# Fitting antibody loops to a Morganellaceae WGR domain-containing protein

How can an antibody cover an oily patch while satisfying the polar groups around it? This site on a WGR domain-containing protein from Morganellaceae sets phenylalanines and leucines beside charged side chains and exposed strand backbone. A binder has to displace water from the patch and replace the hydrogen bonds that nearby groups lose in the process.

Target sequence: MVKQISTHSQEYRGFIIITLPRNATRKITQYHVTLSDGDDSCHSFGKFDALAQATGFIDSLFDKK

Starting antibody Fv: VH: QVQLVQSGAEVKKPGASVKVSCKASGYTYDDVNMNWMRQAPGQGLEWMGWIDLENGGTTYADKFQGRVTFTLDTSISTAYMELSRLRSDDTAVYYCARNGYEVDLPYYWGQGTLVTVSS VL: DVVMTQSPLSLPVTLGQPASISCRSSQSFAGKNGYLLLHWYLQKPGQSPQLLIYLLFKRLSGVPDRFSGSGSGTDFTLKISRVEAEDVGVYYCMQTLKLPLTFGQGTKLEIK

All structures and binding effects here are model predictions, and experiments might show something different. Residues are numbered sequentially along each chain, not by an antibody scheme.

At the start, the CDR-H3 loop makes backbone hydrogen bonds with target Phe45 and Lys47, while light-chain leucines gather around target Phe45 and Leu61. Each variant is compared with the reference, the best design so far, which is initially this Fv.

## Heavy-chain E102R

Heavy-chain Glu102, in CDR-H3, rests against target Phe48, and E102R reverses its charge. The edit is likely a wash, so the reference stands.

Arginine keeps the contact and adds a salt bridge to target Asp49. An exposed ion pair often barely repays the cost of shedding water, which may be why nothing is gained.

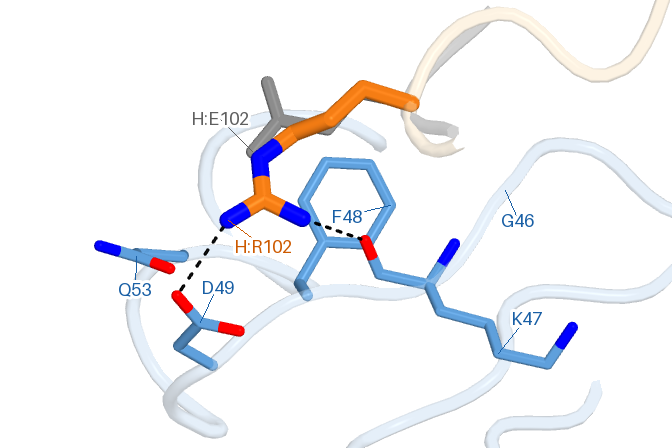
Heavy-chain E102R near target Lys47, Phe48 and Asp49, with the old side chain in gray, the new one in orange and target residues in blue. Only one of the repeated predictions is pictured each time, with dashes for its possible hydrogen bonds; only those that persist from model to model count as bonds in the text.

## Light-chain T96L

Light-chain Thr96, in CDR-L3, hydrogen-bonds through its backbone to target His43. In the T96L mutant, predicted binding is preserved, and the reference keeps threonine.

Leucine makes the same bond, although light-chain Lys58 loses contact with target Phe57. A main-chain interaction probably depends little on which of these side chains is attached.

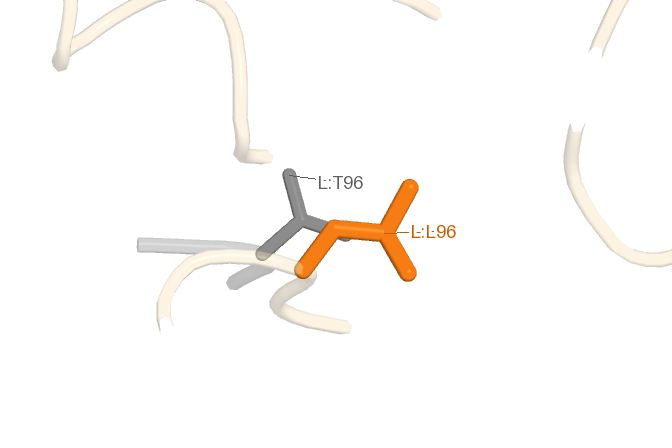
Light-chain T96L, with no target residue close enough to be drawn.

## Heavy-chain V103D

Heavy-chain Val103, in CDR-H3, only grazes target Phe45. Upon V103D, the complex is predicted to form less readily, and the edit is dropped.

The variant has no reliable modelled placement, so its contacts cannot be read. Plausibly, a carboxylate is costly to accommodate in the nonpolar surroundings of an aromatic ring.

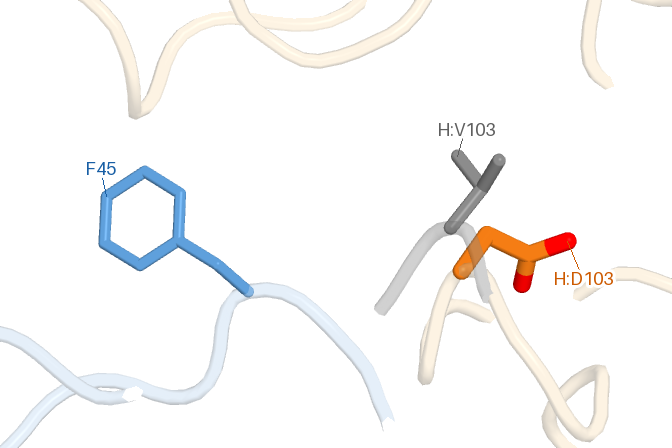
Heavy-chain V103D beside target Phe45.

## Heavy-chain V103I

V103I lengthens the same heavy-chain valine, at the edge of target Phe45, by one carbon. This edit is expected to raise affinity for the target, and the variant becomes the reference.

Isoleucine still only brushes the ring, so the contacts do not explain the gain. A larger branched side chain may fill space around the loop and steady its shape.

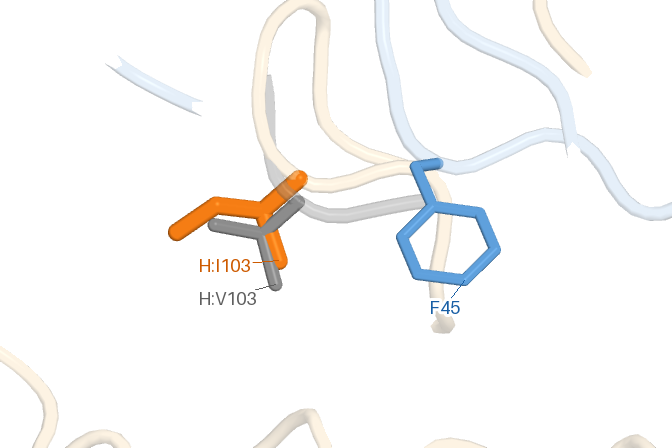
Heavy-chain V103I beside target Phe45.

## Heavy-chain D104E

Heavy-chain Asp104, in CDR-H3, lies against target Ser44 and Phe45, hydrogen-bonding to the serine and pairing backbones with the phenylalanine. D104E keeps the charge but extends it by a methylene. This is likely a large setback, and aspartate stays.

No trustworthy structure emerges for this complex. The result suggests that the position is sensitive to how far the acid reaches.

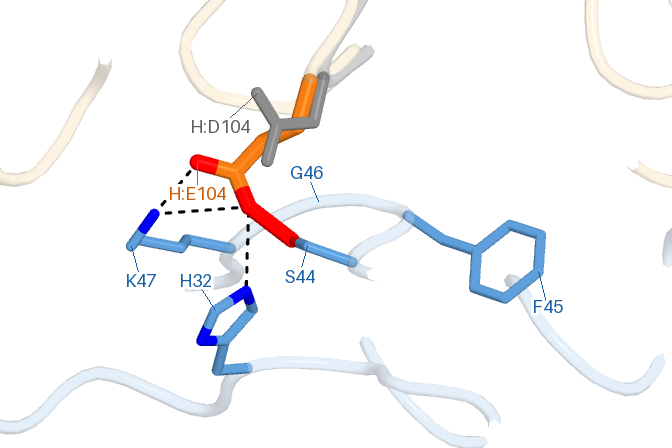
Heavy-chain D104E among target His32, Ser44, Phe45 and Lys47.

## Light-chain K32S

In the current reference, light-chain Lys32 of CDR-L1 skims target Arg13, Gly14 and Leu35. The K32S mutant preserves computed binding, and the reference is unchanged.

Serine retains only a faint contact with target Leu35. Neither the length nor the charge of lysine seems to contribute much at this rim.

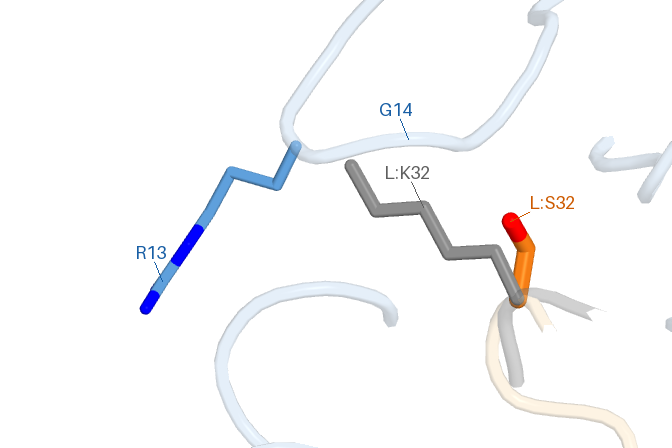
Light-chain K32S near target Arg13 and Gly14.

## Heavy-chain Y107L

Heavy-chain Tyr107, near the base of CDR-H3, has no lasting contact with the target. Upon Y107L, the modelled complex forms more readily, and the edit joins V103I in the reference.

Leucine makes no lasting contact either, so the interface offers no direct explanation. A smaller aliphatic side chain might change how the loop sits against the rest of the antibody.

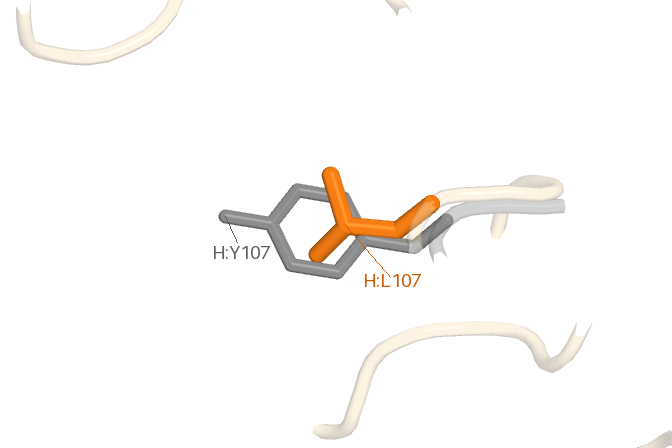
Heavy-chain Y107L, with no target residue near enough to appear.

## Light-chain L36V

Light-chain Leu36, in CDR-L1, nestles against target Phe45 and Leu61. L36V, which shortens it while keeping it nonpolar, is expected to lower affinity. Leucine is retained.

Valine has no steady hold on the target. Light-chain Tyr35 picks up contacts with target Leu35 and Phe45, but light-chain Thr96 loses its bond to target His43. Hydrophobic character apparently helps here only if the side chain can reach the patch.

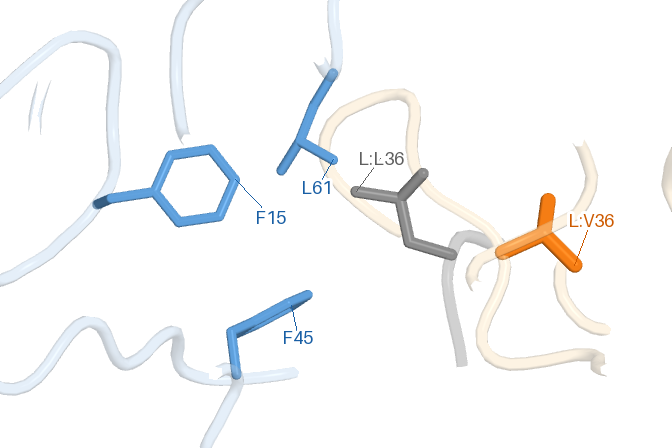
Light-chain L36V with target Phe15, Phe45 and Leu61.

## Heavy-chain Y101D

Heavy-chain Tyr101, in CDR-H3, hydrogen-bonds to target Gln30 and Asp49, lies along Gln30 and Lys47, and pairs with the Lys47 backbone. Y101D is likely a setback and is not carried forward.

Only the backbone bond survives. Aspartate is probably too short to supply either the ring's packing surface or the reach of its hydroxyl.

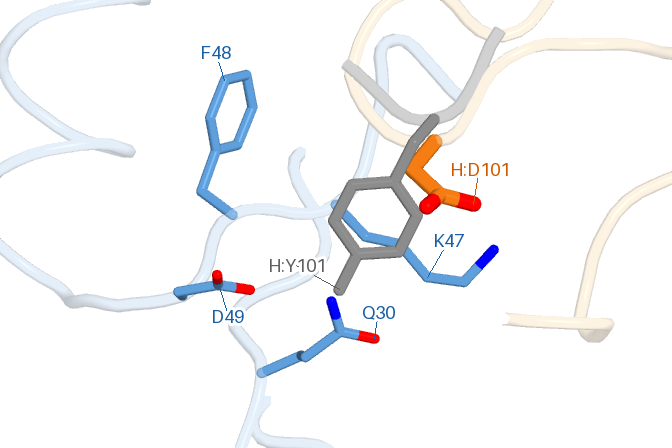
Heavy-chain Y101D with target Gln30, Lys47, Phe48 and Asp49.

## Heavy-chain I103S

I103S puts a small polar residue where heavy-chain Ile103 lightly meets target Phe45. In this mutant, predicted binding is greatly diminished, so isoleucine remains.

The antibody cannot be placed on the target with confidence. Still, isoleucine outperforms valine, while aspartate and serine both lose ground, which suggests a need for nonpolar bulk despite the slight contact.

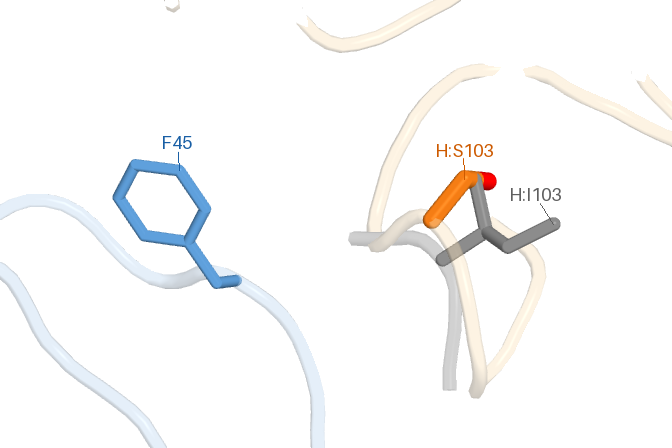
Heavy-chain I103S beside target Phe45.

## Heavy-chain E102Y

E102Y introduces an aromatic ring where heavy-chain Glu102 leans on target Phe48. With this edit, the complex is predicted to form far less readily, and glutamate is kept.

The resulting geometry is too uncertain to interpret. Since arginine is tolerated, losing the negative charge is an unlikely cause. A broad, rigid ring may fail to fit where a flexible chain can.

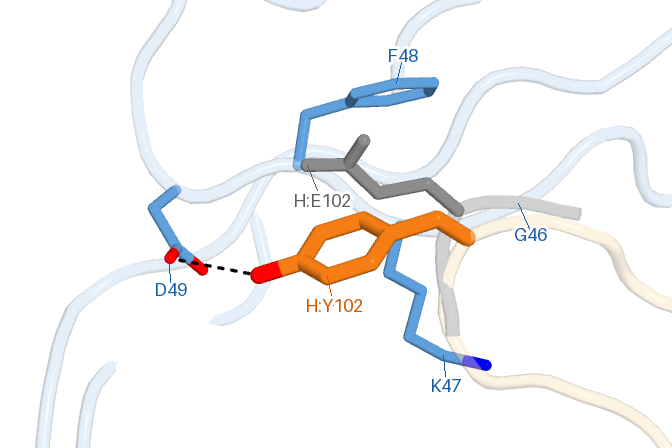
Heavy-chain E102Y near target Gly46, Lys47, Phe48 and Asp49.

## Heavy-chain Y101E

Y101E replaces heavy-chain Tyr101, the partner of target Gln30, Lys47 and Asp49, with the longer of the acidic residues. It is expected to leave affinity intact, and tyrosine stays in the reference.

Glutamate keeps the hydrogen bond to target Gln30, along with the packing and backbone bond at Lys47, though it brings a like charge close to Asp49. The contrast with aspartate suggests that reach matters more here than aromaticity.

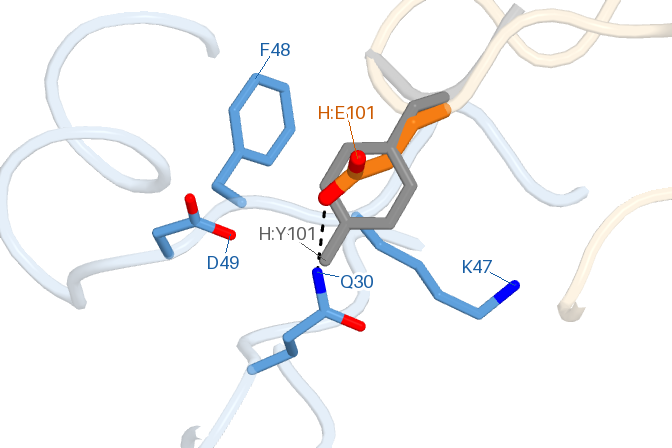
Heavy-chain Y101E with target Gln30, Lys47, Phe48 and Asp49.

## Light-chain K58T

Light-chain Lys58, in CDR-L2, hydrogen-bonds to Ser60 on a target helix. K58T is likely a setback, and the reference holds.

Threonine loses that bond and makes only glancing contact with target Leu61 and Lys64, presumably because it is too short. Elsewhere, light-chain Lys32 settles against target Gly14 and light-chain Asn33 bonds to the backbone of target Arg13, apparently without making up the loss.

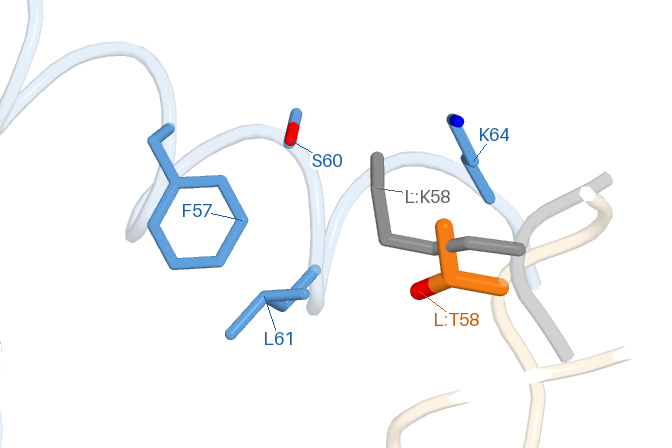
Light-chain K58T near target Phe57, Ser60, Leu61 and Lys64.

## Heavy-chain D104E alongside Y107L

D104E now enters a reference that also carries Y107L, where heavy-chain Asp104 still engages target Ser44 and Phe45. Predicted binding is again greatly diminished, and the edit is set aside.

This time the contacts can be read. Glutamate hydrogen-bonds to target His32 and Ser44 and forms a salt bridge with Lys47, but loses the packing and backbone bond at Phe45. Heavy-chain Asp31 also gives up its packing and salt bridge with target Lys47. Despite some new contacts elsewhere, the longer acid seems to disturb the strand pairing and take another residue's partner.

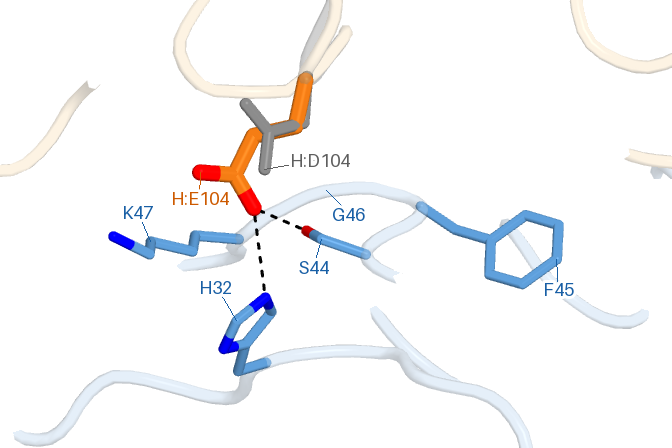
Heavy-chain D104E with target His32, Ser44, Phe45, Gly46 and Lys47.

## Light-chain G34K

Light-chain Gly34, in CDR-L1, scarcely reaches target Leu35. Upon G34K, the complex is predicted to form more readily, and this variant becomes the reference.

Lysine lies across target Leu35 and His43 and forms a salt bridge with Asp37, while light-chain Lys32 gains contact with target Gly14. The benefit may come from using the whole side chain, with the hydrocarbon stem covering surface and the charged tip meeting an acid.

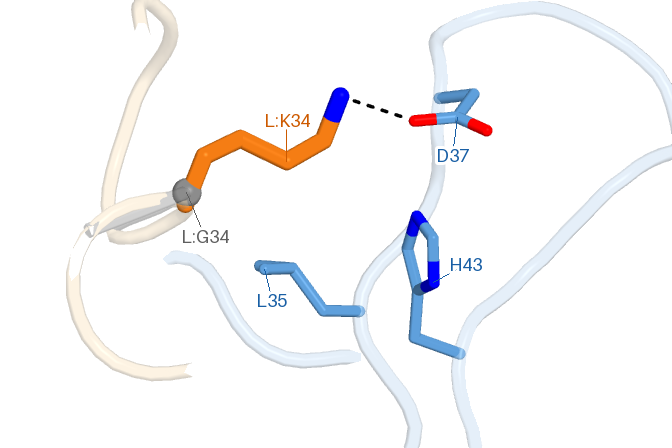
Light-chain G34K with target Leu35, Asp37 and His43.

## Heavy-chain E102Q

E102Q removes the charge from heavy-chain Glu102, which touches target Phe48, while keeping nearly the same shape. The edit is expected to leave affinity intact and is not adopted.

Glutamine makes the same contact. With negative, positive and neutral residues faring alike, a slender, flexible chain seems to matter more than charge.

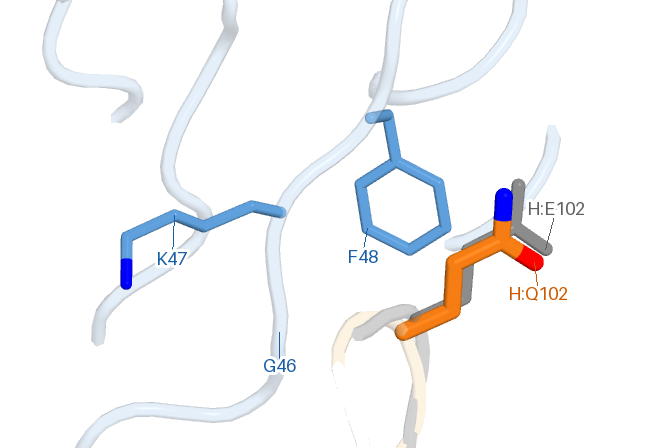
Heavy-chain E102Q near target Gly46, Lys47 and Phe48.

## Heavy-chain D104L

D104L swaps heavy-chain Asp104, bonded to target Ser44 and the Phe45 backbone, for a nonpolar residue of similar shape. It is likely a setback, so aspartate stays.

Leucine keeps the backbone pairing and covers target Ser44, Phe45 and Gly46, but its side chain cannot hydrogen-bond to the serine. Heavy-chain Asp31 and Trp50 gain contacts, while the light chain loses some with target Leu35 and His43. Both the missing bond and this wider shift may contribute.

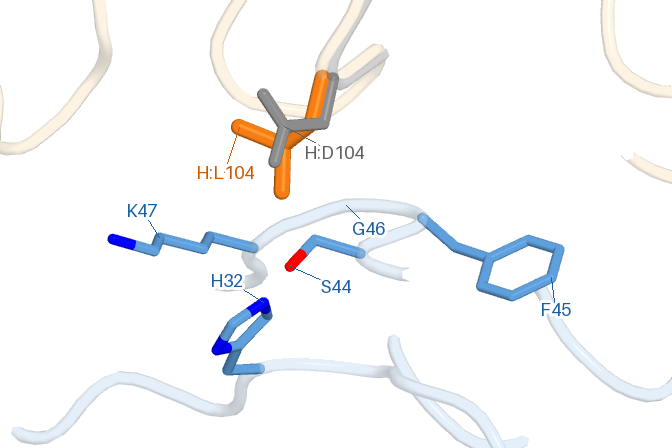
Heavy-chain D104L among target Ser44, Phe45 and Gly46.

## The design with V103I, Y107L and G34K

The best design overall combines heavy-chain V103I and Y107L with light-chain G34K. It is predicted to bind far better than the starting Fv, although its modelled interface carries only moderate confidence.

Final sequence: VH: QVQLVQSGAEVKKPGASVKVSCKASGYTYDDVNMNWMRQAPGQGLEWMGWIDLENGGTTYADKFQGRVTFTLDTSISTAYMELSRLRSDDTAVYYCARNGYEIDLPLYWGQGTLVTVSS VL: DVVMTQSPLSLPVTLGQPASISCRSSQSFAGKNKYLLLHWYLQKPGQSPQLLIYLLFKRLSGVPDRFSGSGSGTDFTLKISRVEAEDVGVYYCMQTLKLPLTFGQGTKLEIK

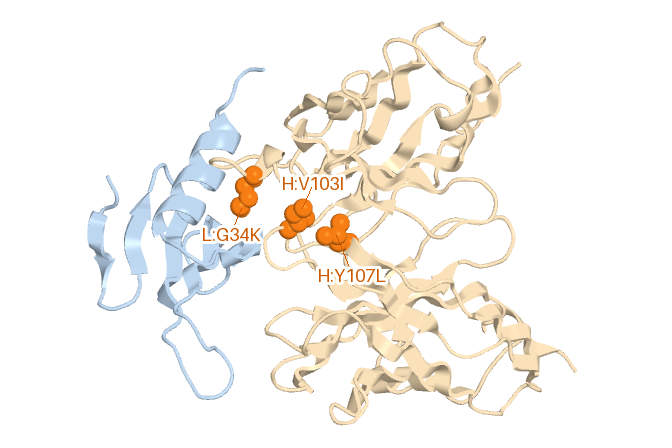
The whole final complex, with the target in pale blue, the binder in pale orange and the side chains that differ from the start as orange spheres.

## What this target wants from a binder

The predictions favor a CDR-H3 whose positions 101 and 104 pair with the backbone of target Lys47 and Phe45, with heavy-chain Asp31 answering the lysine's charge. Among the residues tried, heavy-chain position 104 does best with short, polar aspartate and position 103 with nonpolar isoleucine. Position 101 appears to need the reach of tyrosine or glutamate, while position 102 accepts flexible chains of any charge. Away from the interface, leucine is preferred to tyrosine at heavy-chain position 107.

On the light chain, Leu36, Leu37 and Leu55 cover the hydrophobic patch around target Phe45. At its margins, the predictions favor lysine at light-chain positions 34 and 58, long enough to reach target Asp37 and Ser60.

They argue against shortening light-chain Leu36 or Lys58. In the heavy chain, they disfavor aspartate at 101, tyrosine at 102, small polar residues at 103, and glutamate or leucine at 104. An added salt bridge is no guarantee of better predicted binding, and it looks most useful when it brings new packing and leaves the backbone pairing undisturbed.